# Fitting a nanobody to the BAZ1A bromodomain

How does a binder grip a surface where acidic side chains lie among aromatic rings, prolines and exposed loop backbone? It must cover the nonpolar patches while giving partners to the polar groups it takes away from water. Our target, the bromodomain of human bromodomain adjacent to zinc finger domain protein 1A (BAZ1A), poses this problem to a 125-residue nanobody. All structures and binding effects here are computed, not measured.

Target: GGVHELSAFEQLVVELVRHDDSWPFLKLVSKIQVPDYYDIIKKPIALNIIREKVNKCEYKLASEFIDDIELMFSNCFEYNPRNTSEAKAGTRLQAFFHIQAQKL

Starting nanobody: QVQLVESGGGLVQAGGSLRLSCAASGSTSSILERGWYRQAPGKQRELVAAIRFNGRTKYADSVKGRFTISRGNAKNTVYLQMNSLSVEDTAVYYCAARVKLAGRGGGYGDYKTYWGQGTQVTVSS

Structure prediction before any mutation:
Amino acid sequence: GGVHELSAFEQLVVELVRHDDSWPFLKLVSKIQVPDYYDIIKKPIALNIIREKVNKCEYKLASEFIDDIELMFSNCFEYNPRNTSEAKAGTRLQAFFHIQAQKL
Amino acid sequence: QVQLVESGGGLVQAGGSLRLSCAASGSTSSILERGWYRQAPGKQRELVAAIRFNGRTKYADSVKGRFTISRGNAKNTVYLQMNSLSVEDTAVYYCAARVKLAGRGGGYGDYKTYWGQGTQVTVSS
């Protein structure tokens, strides 16, 4: 949408980045550090990429923005067992996101 | 720490079958993937089959259709059913577990691979 909707997407992304549990999601997972990640995750995404897409006005609908955020969490749970530090962070950040997304 | 104990190796005639077992103990809740690797003399260790915590499997091309990886009911034991064995399957077979290490603050956590001691499989003509 319009200028107000883009501002809302930016505000939400900023809140996600500032959350204590954002650390697994700030940037794409390093192929050097985690060599098999991209064998398993075929549609990688991270907060820095989502923020860039907001800045470039690439989201035409709130649903597109929400879908990228949910894809980010889905990737985390696909790669990581639920009791790992990354998955626990994902669970908490996703809950926070769901609360914030009600405002869209 | 994870400990892995293989069993089920031995001598078998070509065309025969064996079932390998790998029991895991210790801190098993962060295991990403369990697998079987093999190493023949003079060759590098190679993946044979793997199963992820969510049940997803993968196989080396050379064993597809002949070998099946599976988990026991409690998921602490993985199995490798090896059918239609040939002399080219002769190797030491190693159970492996890839364990997710804690990540925090600075990035995605690494992983560590734990290995069993290996079990010899010998296929005679």
């Amino acid at each position: 949408g319009g200028v107000h909707e883009l501002s809302a997407f930016e505000q939400l992304v900023v809140e996600l980045v500032r959350h204590d549990d954002s650390w697994p999601f700030l940037k794409l997972v390093s192929k050097i550090q985690v060599p098999d990640y991209y064998d398993i995750i075929k549609k990688p995404i991270a907060l820095n990429i989502i923020r860039e897409k907001v800045n470039k006005c690439e989201y035409k609908l709130a649903s597109e923005f929400i879908d990228d955020i949910e894809l980010m969490f889905s990737n985390c749970f696909e790669y990581n067992p639920r009791n790992t530090s990354e998955a626990k962070a994902g669970t908490r950040l996703q809950a926070f996101f769901h609360i914030q997304a009600q405002k869209l | 720490q994870v400990q892995l104990v293989e069993s089920g190796g031995g001598l078998v005639q070509a065309g025969g079958s064996l079932r390998l077992s790998c029991a895991a103990s210790g801190s098993t809740s962060s295991i990403l993937e369990r697998g079987w690797y093999r190493q023949a003399p003079g060759k590098q260790r190679e993946l044979v089959a793997a199963i992820r915590f969510n049940g997803r499997t993968k196989y080396a091309d050379s064993v597809k259709g002949r070998f099946t990886i599976s988990r026991g009911n409690a998921k602490n034991t993985v199995y490798l059913q090896m059918n239609s064995l040939s002399v080219e399957d002769t190797a030491v077979y190693y159970c492996a577990a890839r364990v997710k290490l804690a990540g925090r603050g600075g990035g995605y956590g690494d992983y560590k691979t734990y290995w069993g001691q290996g079990t010899q499989v010998t296929v005679s003509s």

Numbering runs sequentially along each chain, without an antibody scheme. Each mutant is compared with its parent, the best design so far.

## Phe53 to His, Gly103 to Pro

Problem. Binder Phe53, in CDR2, rests against target Tyr79, Asn80 and Pro81. In CDR3, the binder's Gly103 backbone hydrogen-bonds to target Ser85. Is this mutant a downgrade?

Solution. No, it is a large predicted upgrade and becomes the parent. His53 keeps the ring contacts and adds hydrogen bonds to the backbone of target Glu78 and Tyr79, while Pro103 lies against target Trp23 and Ser85. A polar ring and a stiffer loop may both help, but we cannot divide the credit.

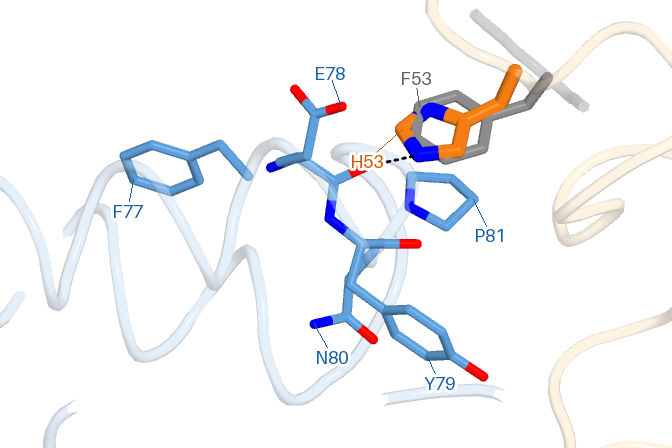
Phe53 to His beside target Glu78 through Pro81, with the old side chain gray, the new one orange and target residues blue. Only one of the repeated predictions is pictured each time, with dashes for its possible hydrogen bonds; the text goes by what most predictions agree on, which may be fewer bonds.

## Ser30 to Gly, Leu32 to Val

Problem. In the binder's CDR1, Ser30 grazes target Pro81 and Asn83, and Leu32 leans on target Tyr79 and Pro81. Does the mutant gain or lose affinity?

Solution. It loses much of its predicted affinity, and no reliable complex emerges. Valine may be too short to fill leucine's place, though glycine could contribute.

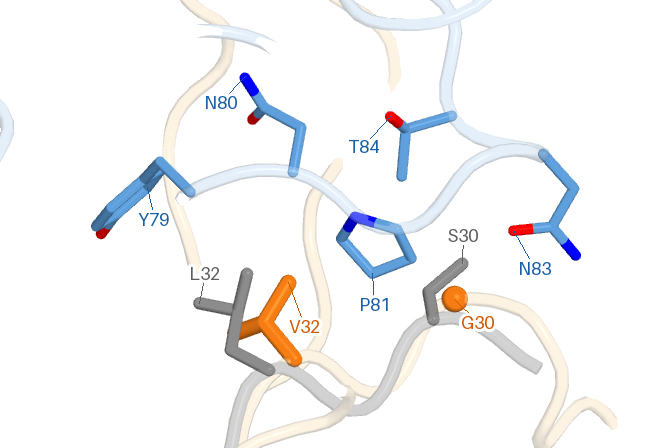
Leu32 to Val and Ser30 to Gly, near target Tyr79, Pro81 and Asn83.

## Asp110 to Pro, Tyr111 to Val

Problem. In the binder's CDR3, Asp110 brushes target Gln33 and Val34, while Tyr111 covers target Val34, Pro35 and Asp36. Is the mutant tighter or looser than the parent?

Solution. Looser, by prediction. Val111 touches target Val34 and makes a backbone hydrogen bond to target Gln33, but covers less of that loop, a plausible cost. Binder Arg98 also cedes its salt bridge with target Asp36 to binder Arg52.

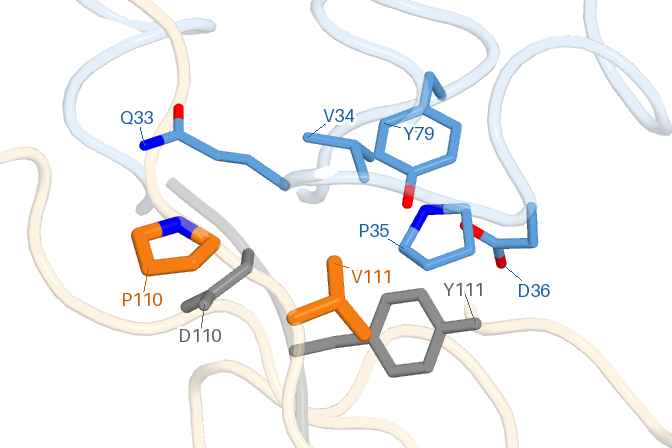
Tyr111 to Val and Asp110 to Pro, beside target Gln33 through Asp36.

## Ser29 to Asp, Asp110 to Pro, Tyr111 to Val

Problem. The same CDR3 pair now comes with a replacement of binder Ser29, which hydrogen-bonds from CDR1 to target Asn83. Does this give better affinity than the parent has?

Solution. No, predicted affinity is poorer. Asp29 only skims target Pro81 and Asn83, and Val111 again covers less than tyrosine does. The added replacement fails to rescue the pair.

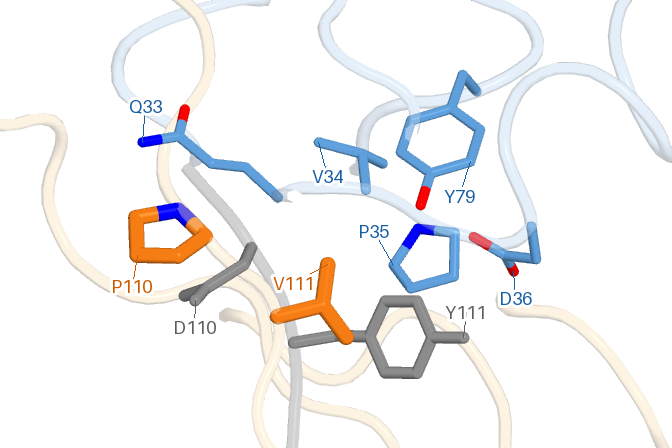
Tyr111 to Val and Asp110 to Pro, with target Gln33 through Asp36 and Tyr79.

## Ser29 to Asp, Leu32 to Val

Problem. Binder Ser29 holds target Asn83, and binder Leu32 meets target Tyr79 and Pro81. How does replacing both alter recognition?

Solution. Predicted recognition worsens greatly. Asp29 touches target Asn83 without hydrogen bonding, and Val32 reaches target Pro81 but not Tyr79. Both Val32 mutants fare badly, suggesting that leucine's reach matters, although neither isolates it.

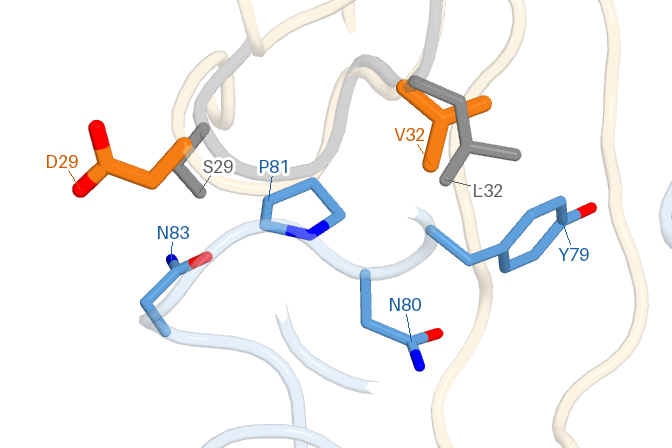
Ser29 to Asp and Leu32 to Val, near target Tyr79, Pro81 and Asn83.

## Tyr108 to Ser, Asp110 to Gln

Problem. Binder Tyr108, in CDR3, nestles among target Pro24, Val29, Tyr37, Tyr79 and Glu86 and hydrogen-bonds to target Asn80 and Gln33. Binder Asp110 makes only glancing contact. What is the effect on affinity?

Solution. Computed affinity decreases sharply, with no dependable binding geometry. Serine keeps a hydroxyl but lacks the ring that positions it, so it probably leaves the pocket unfilled.

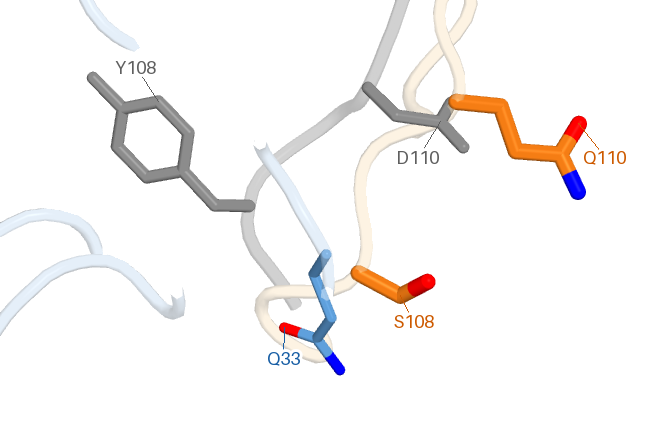
Tyr108 to Ser and Asp110 to Gln near target Gln33, with the old binder laid onto the new pose.

## Arg52 to Tyr, Arg98 to Asn

Problem. Binder Arg52, in CDR2, lies against target Ile40 and hydrogen-bonds to the target's Tyr79 backbone. Binder Arg98, in CDR3, forms a salt bridge with target Asp36. Should we consider this mutant a downgrade?

Solution. Yes, a severe predicted downgrade, and the nanobody cannot be placed with confidence. Removing positive charges beside an acidic surface is a likely cause.

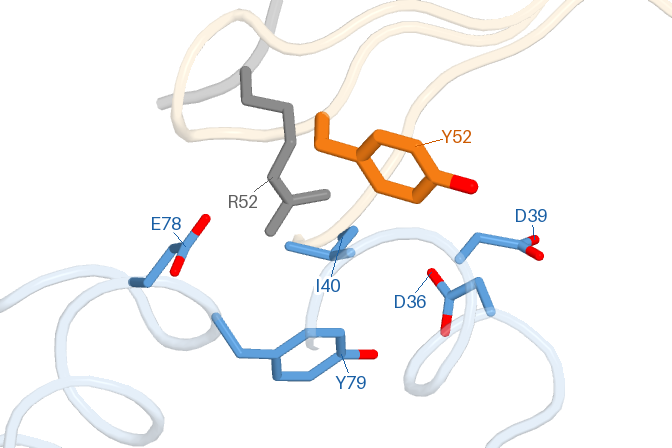
Arg52 to Tyr, among target Asp36, Ile40, Glu78 and Tyr79.

## Ser30 to His, His53 to Val, Pro103 to Leu

Problem. Binder Ser30 sits at the interface's edge, binder His53 bonds to the target backbone at Glu78 and Tyr79, and binder Pro103 meets target Trp23 and Ser85. Is affinity gained or lost?

Solution. A large loss is predicted, without a trustworthy pose. Valine cannot make histidine's side-chain hydrogen bonds, and leucine lacks proline's rigidity, but any of these replacements could be responsible.

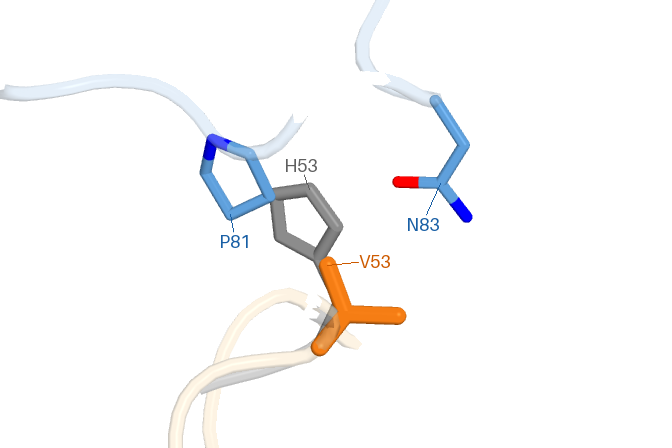
His53 to Val near target Pro81 and Asn83, with the old binder laid onto the new pose.

## Ser30 to Gly, Leu32 to Gln, Asp110 to Thr

Problem. Binder Leu32 offers a nonpolar surface to target Tyr79 and Pro81, while binder Ser30 and Asp110 hardly engage. Is the mutant a tighter or a looser binder?

Solution. It is modelled as looser. Gln32 keeps leucine's contacts and adds a hydrogen bond to the target's Tyr79 backbone, but binder His53 loses its own bond there, and binder Ser29 loses one to target Asn83. The new bond may come at its neighbours' expense.

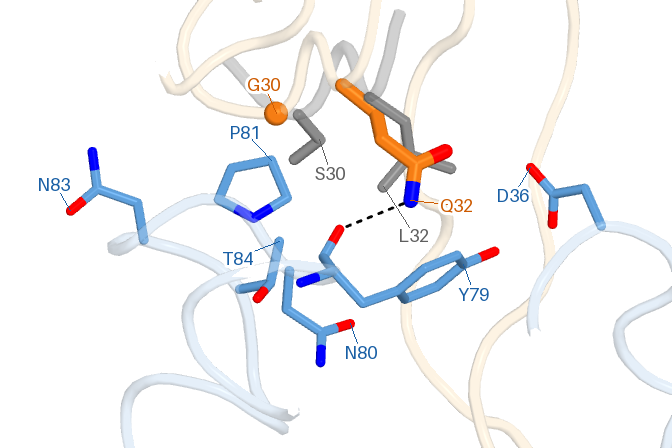
Leu32 to Gln and Ser30 to Gly, near target Tyr79, Pro81 and Asn83.

## Leu32 to Tyr, Tyr111 to Asn

Problem. A ring arrives at binder position 32, beside target Tyr79 and Pro81, and one leaves binder position 111, over target Val34 through Asp36. Does affinity improve?

Solution. No, it is expected to be poorer. Both new side chains hydrogen-bond to target Asp36 and Tyr79, yet binder Arg52 and His53 lose contacts with that tyrosine. Exposed hydrogen bonds compete with water and may not repay lost packing.

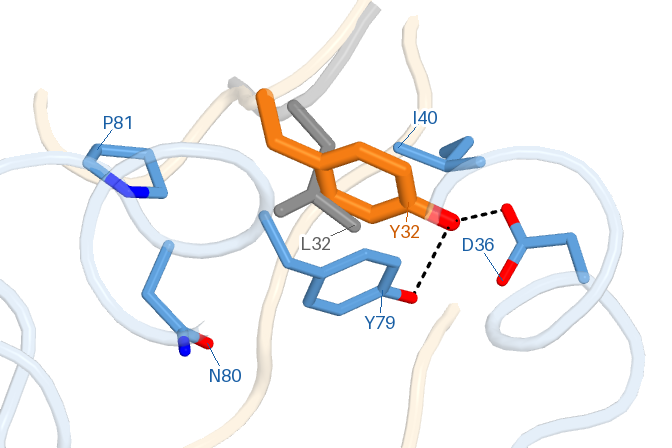
Leu32 to Tyr, beside target Asp36, Tyr79 and Pro81.

## Ser29 to Asp, Ser30 to Gly, Asp110 to Pro

Problem. Binder Ser29 hydrogen-bonds to target Asn83, whereas binder Ser30 and Asp110 only skirt the target. How does recognition change?

Solution. Predicted recognition improves, and this mutant becomes the parent. All the new residues touch the target only lightly, so contacts do not explain the gain; glycine and proline may favor suitable loop shapes. Each replacement also appears in an earlier losing mutant, which warns us against blaming every member of a group.

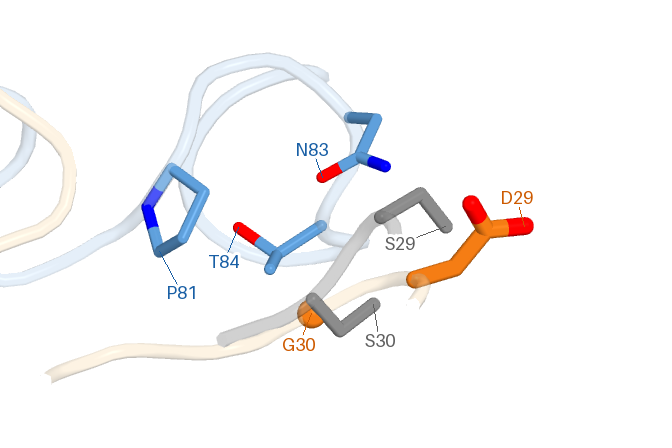
Ser29 to Asp and Ser30 to Gly, near target Pro81, Asn83 and Thr84.

## Gly107 to Ile, Tyr111 to Val

Problem. In CDR3, binder Gly107 just reaches target Trp23. Binder Tyr111 spans target Val34 through Asp36 and now bonds to that aspartate's backbone. What happens to affinity?

Solution. Computed affinity decreases. Ile107 adds little contact, and Val111 retains only faint ones. As in the other Val111 mutants, losing the broad ring seems costly.

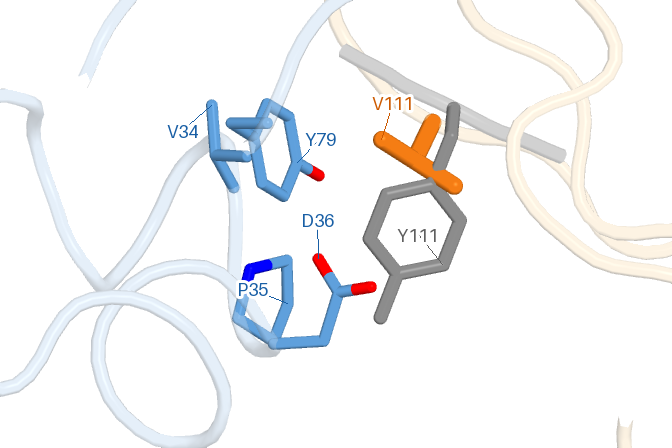
Tyr111 to Val, beside target Val34, Pro35, Asp36 and Tyr79.

## Pro103 to Ser, Tyr111 to Leu

Problem. Binder Pro103 rests on target Trp23 and Ser85, and binder Tyr111 on target Val34 through Asp36. Is replacing them a step down?

Solution. Yes, a large one in the prediction. Ser103 merely grazes target Trp23. Leu111 covers target Val34 and Pro35 and gains a backbone bond to target Gln33, but loses target Asp36. Reduced packing at both positions probably adds up.

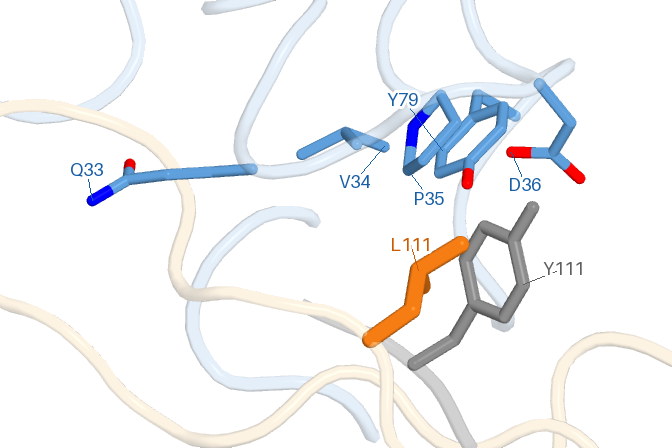
Tyr111 to Leu, beside target Gln33 through Asp36.

## Ile31 to Val, Arg52 to Ile

Problem. Binder Ile31, in CDR1, scarcely meets target Pro81. Binder Arg52 contacts target Ile40 and the target's Tyr79 backbone. Does the mutant gain or lose affinity?

Solution. It is predicted to lose heavily. Val31 remains peripheral, while Ile52 keeps target Ile40 but cannot make arginine's hydrogen bond. Binder Asn54 also loses its bond to target Glu78. Nonpolar contact alone appears insufficient at position 52.

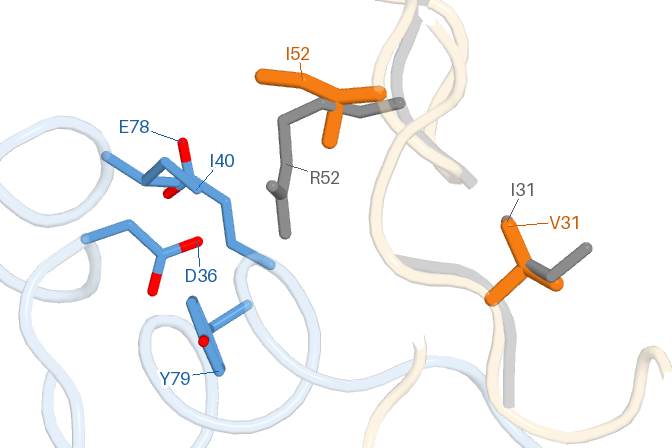
Arg52 to Ile and Ile31 to Val, with target Asp36, Ile40, Glu78 and Tyr79.

## Arg56 to Lys, Arg98 to Lys

Problem. Binder Arg56, in CDR2, lies along target Glu78 and pairs with its charge, while binder Arg98 pairs with target Asp36. Is the mutant tighter or looser?

Solution. Slightly tighter, by prediction, and it becomes the parent. The lysines preserve both salt bridges, suggesting that charge matters more here than arginine's shape. The contacts do not explain the small gain.

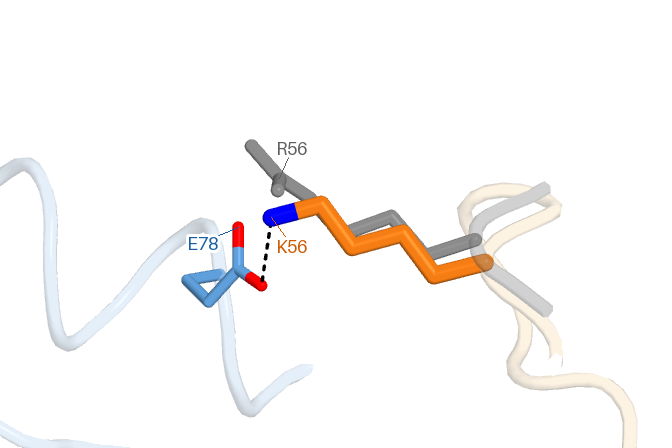
Arg56 to Lys, beside target Glu78.

## Asp29 to Ser, Tyr108 to Pro

Problem. Binder Asp29 brushes target Asn83, while binder Tyr108 fills its pocket and hydrogen-bonds to target Asn80. Do these replacements give better affinity?

Solution. No, modelled affinity is poorer. Ser29 regains a backbone bond to target Asn83, but Pro108 keeps only target Pro24 and Glu86. The emptier pocket likely outweighs the recovered bond.

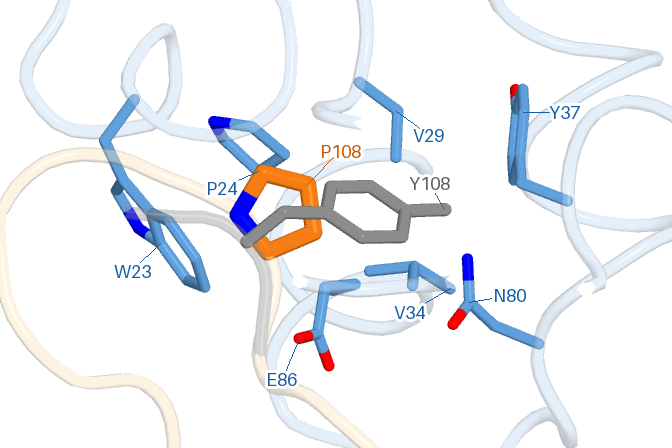
Tyr108 to Pro, among target Pro24, Val29, Tyr37, Asn80 and Glu86.

## His53 to Asp, Tyr108 to Lys

Problem. Binder His53 bonds to the target backbone at Glu78 and Tyr79, and binder Tyr108 reaches target Asn80. How do charged replacements alter recognition?

Solution. Predicted recognition worsens greatly, leaving no credible arrangement to inspect. Aspartate may be repelled by target Glu78, and lysine would bring a charge into a largely nonpolar pocket.

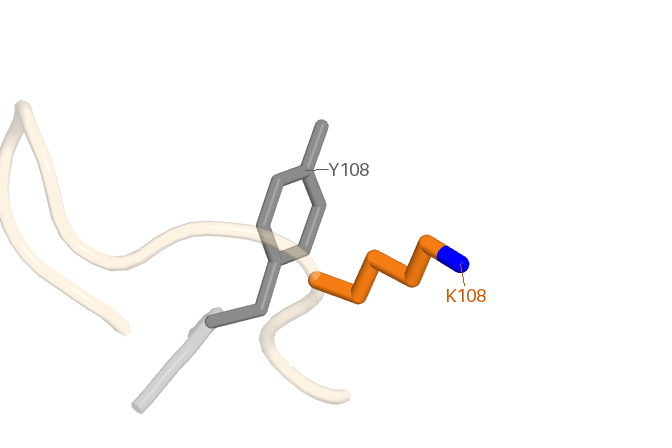
Tyr108 to Lys, with the old binder laid onto the new pose and no target residue close enough to draw.

## What this target wants

The best design is the Arg56 to Lys, Arg98 to Lys mutant, which inherits Ser29 to Asp, Ser30 to Gly, Phe53 to His, Gly103 to Pro and Asp110 to Pro. It is predicted to bind far better than the start, with a confidently modelled interface.

Final nanobody: QVQLVESGGGLVQAGGSLRLSCAASGSTDGILERGWYRQAPGKQRELVAAIRHNGKTKYADSVKGRFTISRGNAKNTVYLQMNSLSVEDTAVYYCAAKVKLAPRGGGYGPYKTYWGQGTQVTVSS

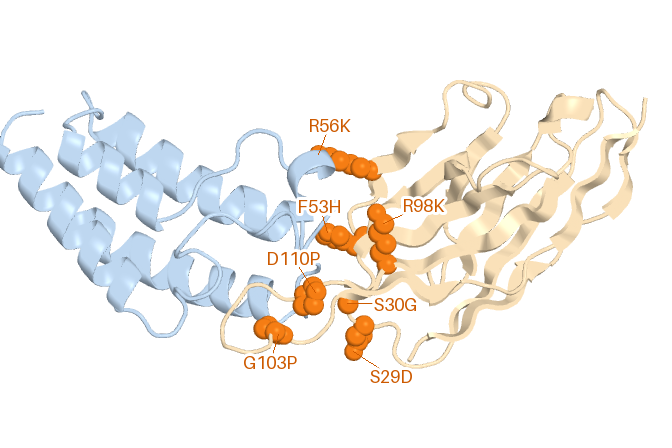
The final complex, with the target pale blue, the binder pale orange and side chains that differ from the start as orange spheres.

The predictions favor rings that both pack and hydrogen-bond: binder Tyr108 in the pocket by target Asn80, binder Tyr111 across target Val34 through Asp36, and binder His53 against the target backbone at Glu78 and Tyr79. Binder Leu32 and Pro103 supply nonpolar contact with the target's own rings.

They also favor positive charge facing the target's acids: lysine or arginine at binder positions 56 and 98 for target Glu78 and Asp36, alongside binder Lys100, never varied, at target Glu86. Binder position 52 does best with arginine among the residues tried. At the rim, binder Asp29, Gly30 and Pro110 are favored as a set.

The mutants to avoid shrink or charge the central rings, shorten Leu32, replace Pro103, strip positive charge, or add hydrogen bonds while disturbing existing ones. Because replacements always come in groups here, each single-position preference remains an inference.